Side-chain replacements in a nanobody against a bacterial YEATS domain-containing protein

A tryptophan on a strand of the target, a bacterial YEATS domain-containing protein, marked the site explored here. It shared that site with acidic side chains and with loops rich in aromatic residues. All structures and binding effects below were computed rather than measured, and may be mistaken.

Target sequence: MPTKDSRYKIDQGYEYQGDDWWEWWIWIEADKEDLDIVDHVIYTLHPTFYEPVQTVKDREEKFKLLTEGWGTFTIHAKIVLQDSTEIPLKHKLHLAYPDGSENTE

Starting nanobody: QVQLQESGGGLVQAGGSLRLSCAASERTLSRYTMGWFRQAPGREREFLAQIGRIPRFTYYAESVKDRTTISRDNAKNTVYLEMNNLNADDTGIYFCAARRYQGAIRVDNADYWGQGTQVTVSS

Backbone model:
């Protein structure tokens, strides 16, 4: 069974837009050498997204995915290394209002 | 309570372009994902493009993405569709659609539809 790999983690940012709506983004945080051996990342978002399974190859932006929405959910990622090794990650999306209160939906 | 009205249809020569607008009577479009669909006679309504509440998030049907642009101007409460290099297969009624939530707009989940505007491509 695959195990959590400590070299890589999903990190996030967001910006509240009003009316229970956020611009948000995720990326892979790791040391330069560990990022350099990643071929691509496959993110799986909530099924309601336009393209819920997205392959991201942009190493220069740390395999960043930028989108919008209102709901929170668990994001799954598969890091695919240049030797074809696959490393699974997951991240619970966190979105907060300007007053610091959390969106738990 | 969103009333959508398309404009800019009509007769277009093959190889030409269409520029359509979709406007609402109120300031409500900024809270909606907006999309464009079309329907040829005897066929099902076909997705063309959609634009998020944040305008940078655009999505296109693969068959038209190389010649199609969706945009919006929330201050004017208007959504636009531009399509170039038209051919006879582009003839049909073009509809705008609005959906409150993120994700793909489909015929079965759109919250509001416009009345449609006819585009006819002649050679």

In the starting model, the nanobody's CDR2 loop lay against that tryptophan, W21, and the target strand from L66 to E68, while CDR3 reached target F49, Y50 and W70. Each mutant was compared with the reference, meaning the best design up to that point, initially the starting nanobody. Replacements were always made in the binder.

The first mutant was I54T+Y59F, both in CDR2. I54 had rested against target Q17, W21, E23 and E68, and Y59 against target Y50. Predicted affinity decreased. The mutant could not be placed reliably on the target, and neither replacement could be blamed alone.

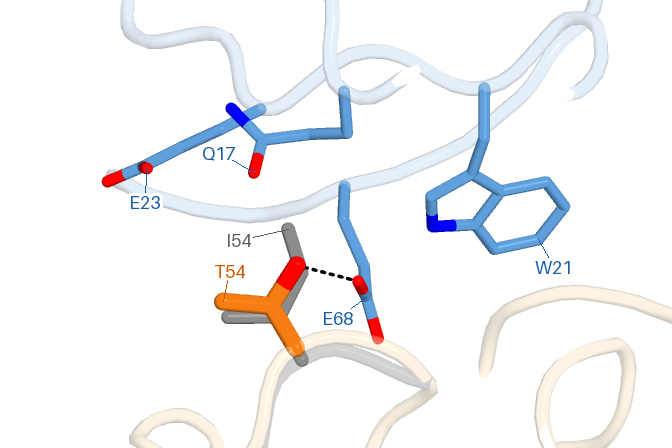
I54T beside target Q17, W21, E23 and E68, with the old side chain gray, the new one orange and target residues blue. Dashes in these pictures mark polar contacts in a single prediction; the discussion ignores those that don't recur across predictions.

A104G removed a CDR3 methyl group that touched target Y50. It was predicted to be neutral and was not kept. G104 formed a main-chain hydrogen bond with target T48, and binder Q102 gained one to the backbone of target G71, perhaps offsetting the lost packing.

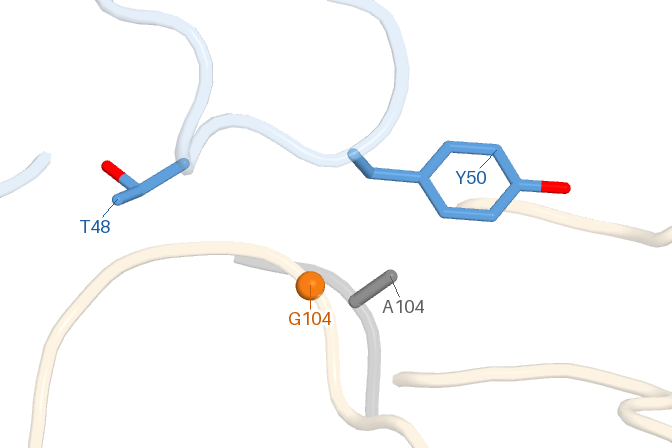
A104G near target T48 and Y50.

T33I+G103R changed a CDR1 threonine with no lasting target contact and a CDR3 glycine that grazed target T48, F49 and Y50. The modelled interface improved, and this mutant became the reference. I33 made no steady contact, whereas R103 lay against target F49 and hydrogen-bonded to T48 and the W70 backbone. Binder R53 gained a salt bridge with target D19, and binder Y60 a backbone hydrogen bond to target Y50, although binder Y101 and Q102 lost some packing. The new polar contacts may have helped, but either replacement could have been responsible.

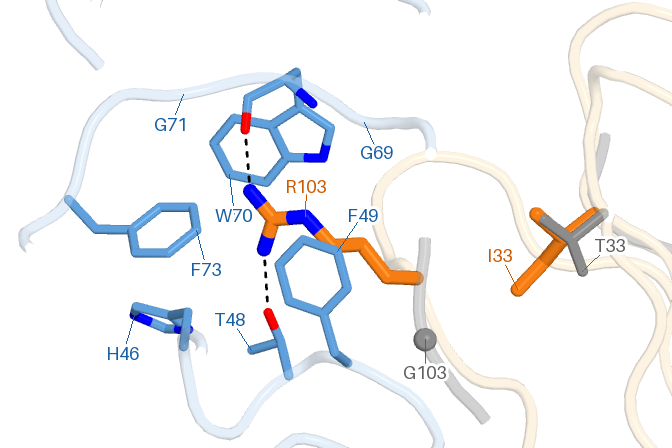
T33I+G103R with target residues including T48, F49 and W70.

R103G+I105M removed that arginine from target T48, F49 and W70, and changed a CDR3 isoleucine that had no regular partner. Predicted affinity was essentially unchanged, so the reference stayed. The new bonds from binder R53 and Y60 disappeared, but G103 bonded to the main chain of target T48 and binder Q102 returned to target W21. These contacts may have compensated, which cautions against crediting the earlier gain to arginine alone.

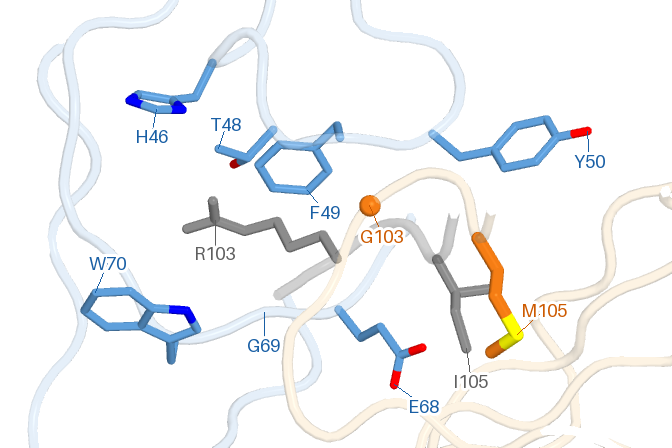
R103G+I105M with target residues including T48, F49, Y50 and W70.

F57S+Y59M replaced two CDR2 rings, F57 lying along target L66, T67 and E68, and Y59 on target Y50. The pair was predicted to be strongly deleterious. No dependable bound arrangement emerged, plausibly because both broad packing surfaces were lost together.

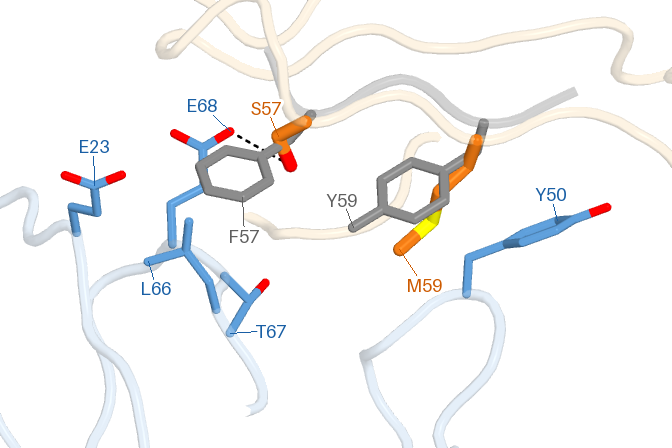
F57S+Y59M near target Y50, L66, T67 and E68.

I54T was then made alone, where isoleucine touched target Q17, E23 and E68. The modelled interface deteriorated. Threonine kept the backbone hydrogen bond to E68 and added hydrogen bonds to both glutamates, but lost the packing. Such bonds compete with water and probably did not repay the missing nonpolar contact.

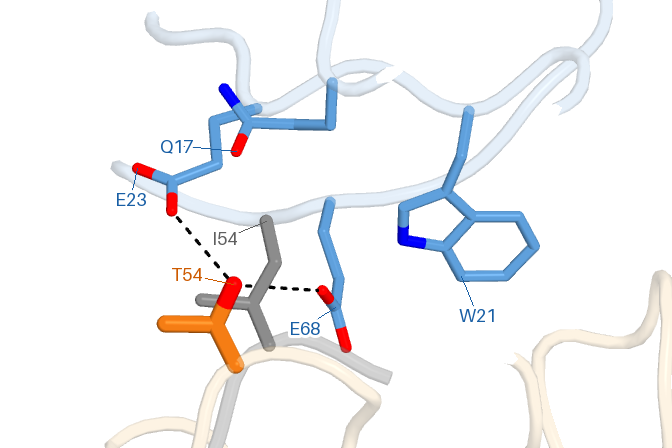
I54T among target Q17, W21, E23 and E68.

With Y59T, a short branched residue took the place of the ring against target Y50. Predicted affinity decreased. T59 still touched Y50 and binder R100 gained a salt bridge with target D19, but binder Y60 lost its backbone bond to Y50. The larger ring may have held this stretch in position.

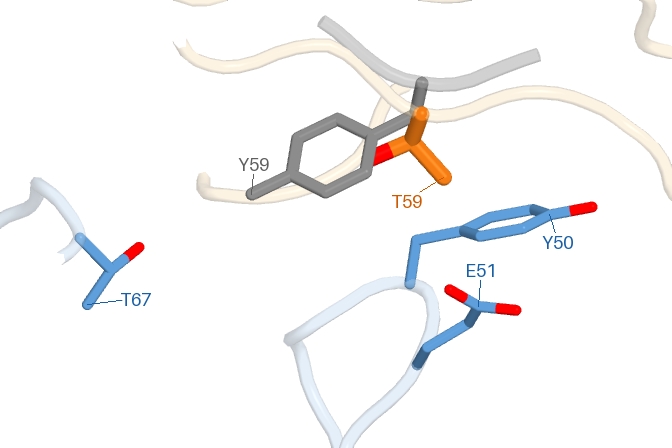
Y59T beside target Y50, E51 and T67.

R99L exchanged a CDR3 arginine that had no persistent contact with the target. The replacement was predicted to be beneficial and was carried into the reference. Leucine likewise stayed clear of the target, but binder Q102 and R103 now both packed against target T48, suggesting an indirect effect on the shape of the loop.

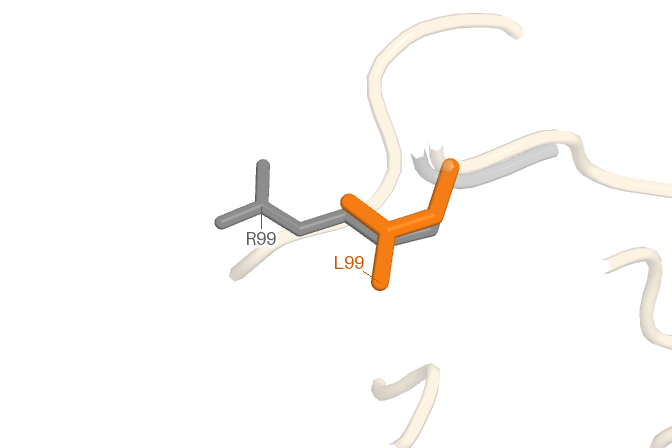
R99L, with no target residue close enough to be drawn.

R53L altered a CDR2 arginine that paired with target D19, bonded to its backbone, leaned on W21 and made a main-chain hydrogen bond to E68. The modelled interface deteriorated. Leucine preserved the W21 and E68 contacts but not those to D19, and binder I33 and Q102 lost their packing. A positive charge able to reach the aspartate probably mattered.

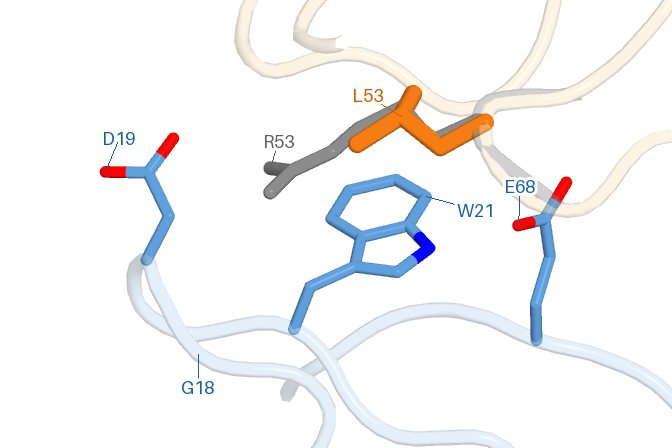
R53L near target G18, D19, W21 and E68.

I54K put a positive charge where isoleucine met target Q17, E23 and E68. This was predicted to be deleterious. Lysine hydrogen-bonded to Q17 and kept the backbone bond to E68, but formed no salt bridge and lost the packing. The glutamates seemed to offer this position their carbon chains more than their charges.

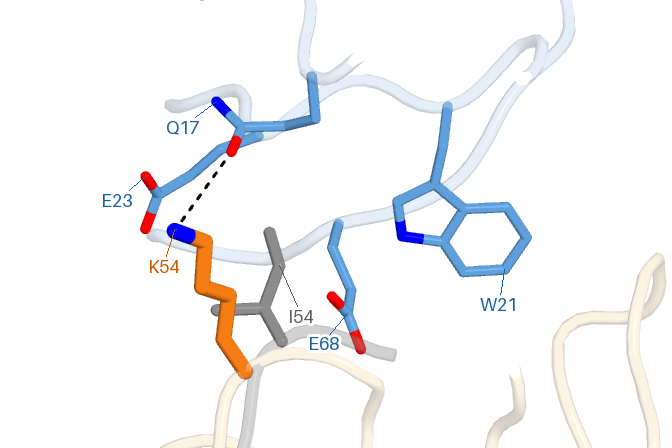
I54K among target Q17, W21, E23 and E68.

G52K+R53I changed both a CDR2 glycine that just brushed target E68 and the arginine engaging target D19, W21 and E68. Predicted affinity decreased sharply, and the binder's position became uncertain. Crowding at position 52 may have compounded the removal of the salt-bridging arginine.

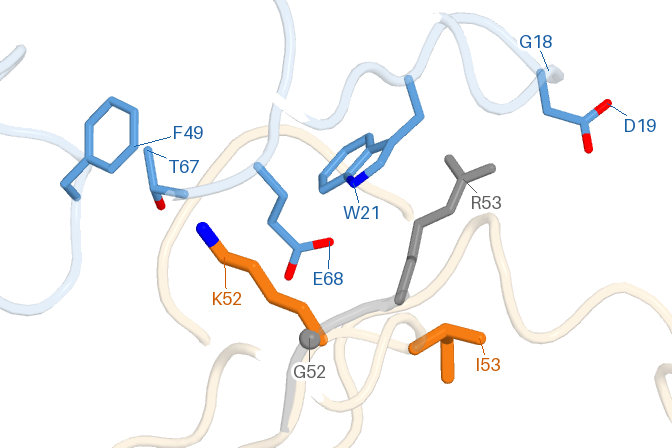
G52K+R53I laid onto the earlier design's pose, near target D19, W21 and E68.

In I33K+G52P, the isoleucine being replaced touched target W21 in the current reference, while the glycine skimmed target E68. The modelled interface deteriorated severely. Without a trustworthy placement the cause remained open, although lysine might have suited the tryptophan poorly or proline might have distorted CDR2.

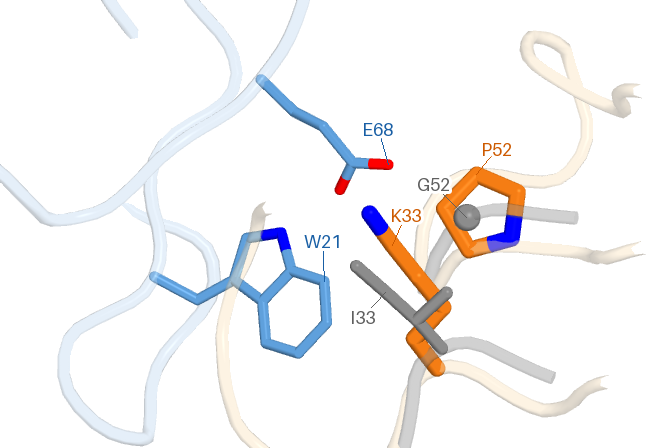
I33K+G52P beside target W21 and E68.

G52L+R103L placed leucines at the glycine near target E68 and at the arginine contacting target T48, F49 and W70. The combination was predicted to be highly deleterious. L52 packed against target E68, and L103 against W21, F49, G69 and W70, but the hydrogen bonds from binder R103 and Y60 vanished, as did packing by I33 and Q102. Since an earlier mutant had tolerated losing R103, bulk at position 52 was a plausible but unproven cause.

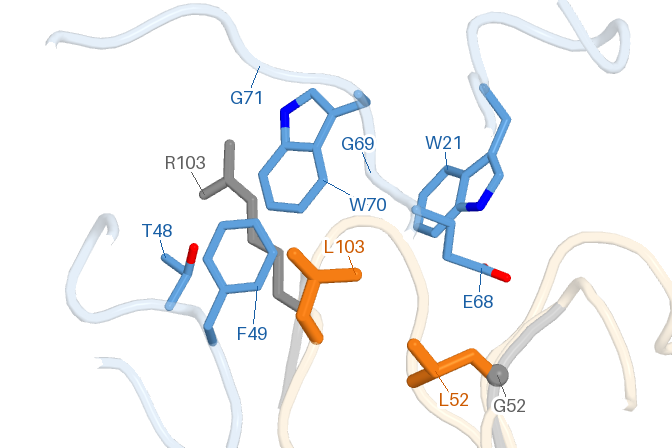
G52L+R103L with target residues including W21, F49, E68 and W70.

F57Q substituted an amide for the ring covering target L66, T67 and E68. A large decrease in predicted affinity followed. Glutamine hydrogen-bonded to the L66 backbone but no longer packed along the strand, which apparently called for a broad nonpolar face.

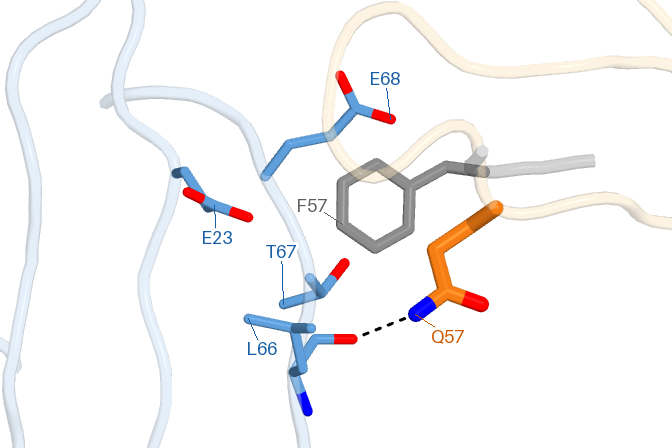
F57Q beside target E23, L66, T67 and E68.

I54Y+Y101I enlarged the residue on target Q17, E23 and E68 and replaced a CDR3 tyrosine in faint contact with target W70. The modelled interface deteriorated markedly. Y54 retained the isoleucine's contacts and added a hydrogen bond to Q17, while I101 found no stable partner and binder Q102 left target T48. These modest changes did not explain so large a loss.

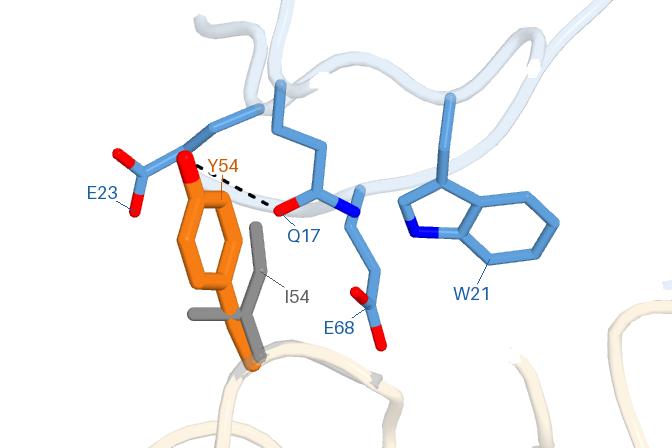
I54Y among target Q17, W21, E23 and E68.

I54T+Y101L changed the same two residues, the first on target Q17, E23 and E68 and the second at the edge of W70. Predicted affinity decreased greatly. T54 again traded packing for hydrogen bonds, L101 only grazed W70, and binder Q102 lost target T48. The drop exceeded that for I54T alone, hinting at a role for Y101, although the reference had changed in between.

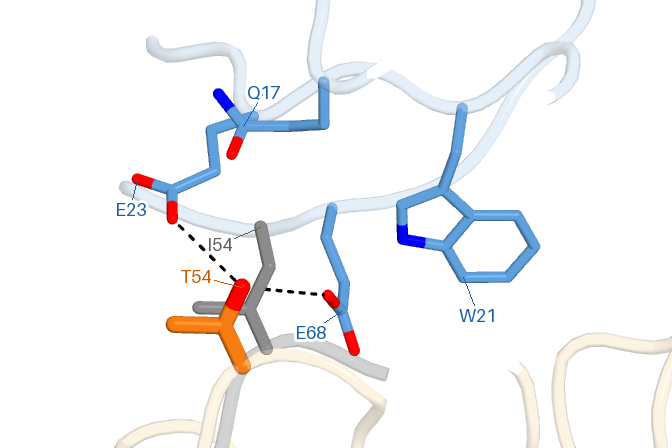
I54T near target Q17, W21, E23 and E68.

I33L+I54V reshaped the side chain on target W21 and shortened the one on target Q17, E23 and E68. The mutant was predicted to be deleterious. L33 no longer held W21, and V54 kept Q17 and E68 but lost E23. Shape and reach therefore seemed to count alongside hydrophobicity, at one position or both.

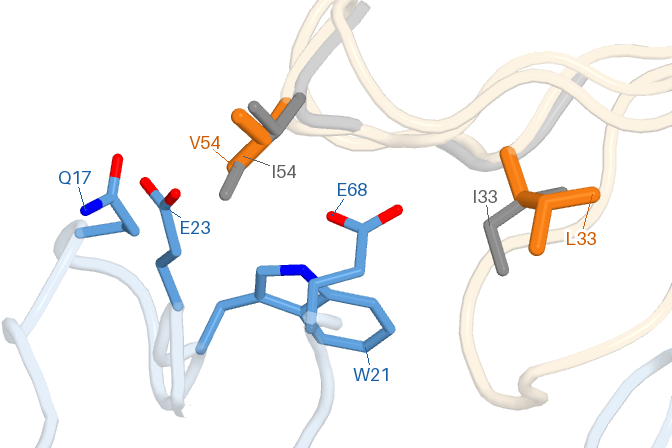
I33L+I54V with target Q17, W21, E23 and E68.

The best design overall carried T33I+R99L+G103R. Its predicted affinity was far higher than that of the starting nanobody, and its interface was modelled with moderate confidence.

Final nanobody: QVQLQESGGGLVQAGGSLRLSCAASERTLSRYIMGWFRQAPGREREFLAQIGRIPRFTYYAESVKDRTTISRDNAKNTVYLEMNNLNADDTGIYFCAALRYQRAIRVDNADYWGQGTQVTVSS

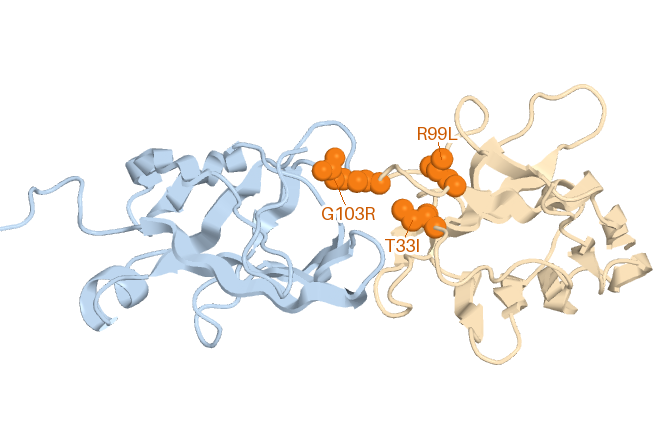
The whole final complex, with the target pale blue, the binder pale orange and the side chains changed by T33I+R99L+G103R as orange spheres.

For this target, the predictions favored an interface built around CDR2. Binder F57 supplied a nonpolar ring along target L66 to E68, I54 a branched aliphatic chain across target Q17, E23 and E68, and Y59 a ring against target Y50. Binder R53 provided a long cationic side chain that rested on target W21 and, together with binder R31, paired with target D19. Leucine at position 99 was favored despite making no steady contact. Binder I33 on target W21 and R103 among target T48, F49 and W70 were favored as a pair, though the arginine appeared replaceable in one combination.

The predictions argued against trading packing for hydrogen bonds at positions 54 and 57, shrinking Y59, or removing the charge at position 53. They also favored leaving G52 and Y101 alone, with less certainty, because those residues were only ever replaced alongside others.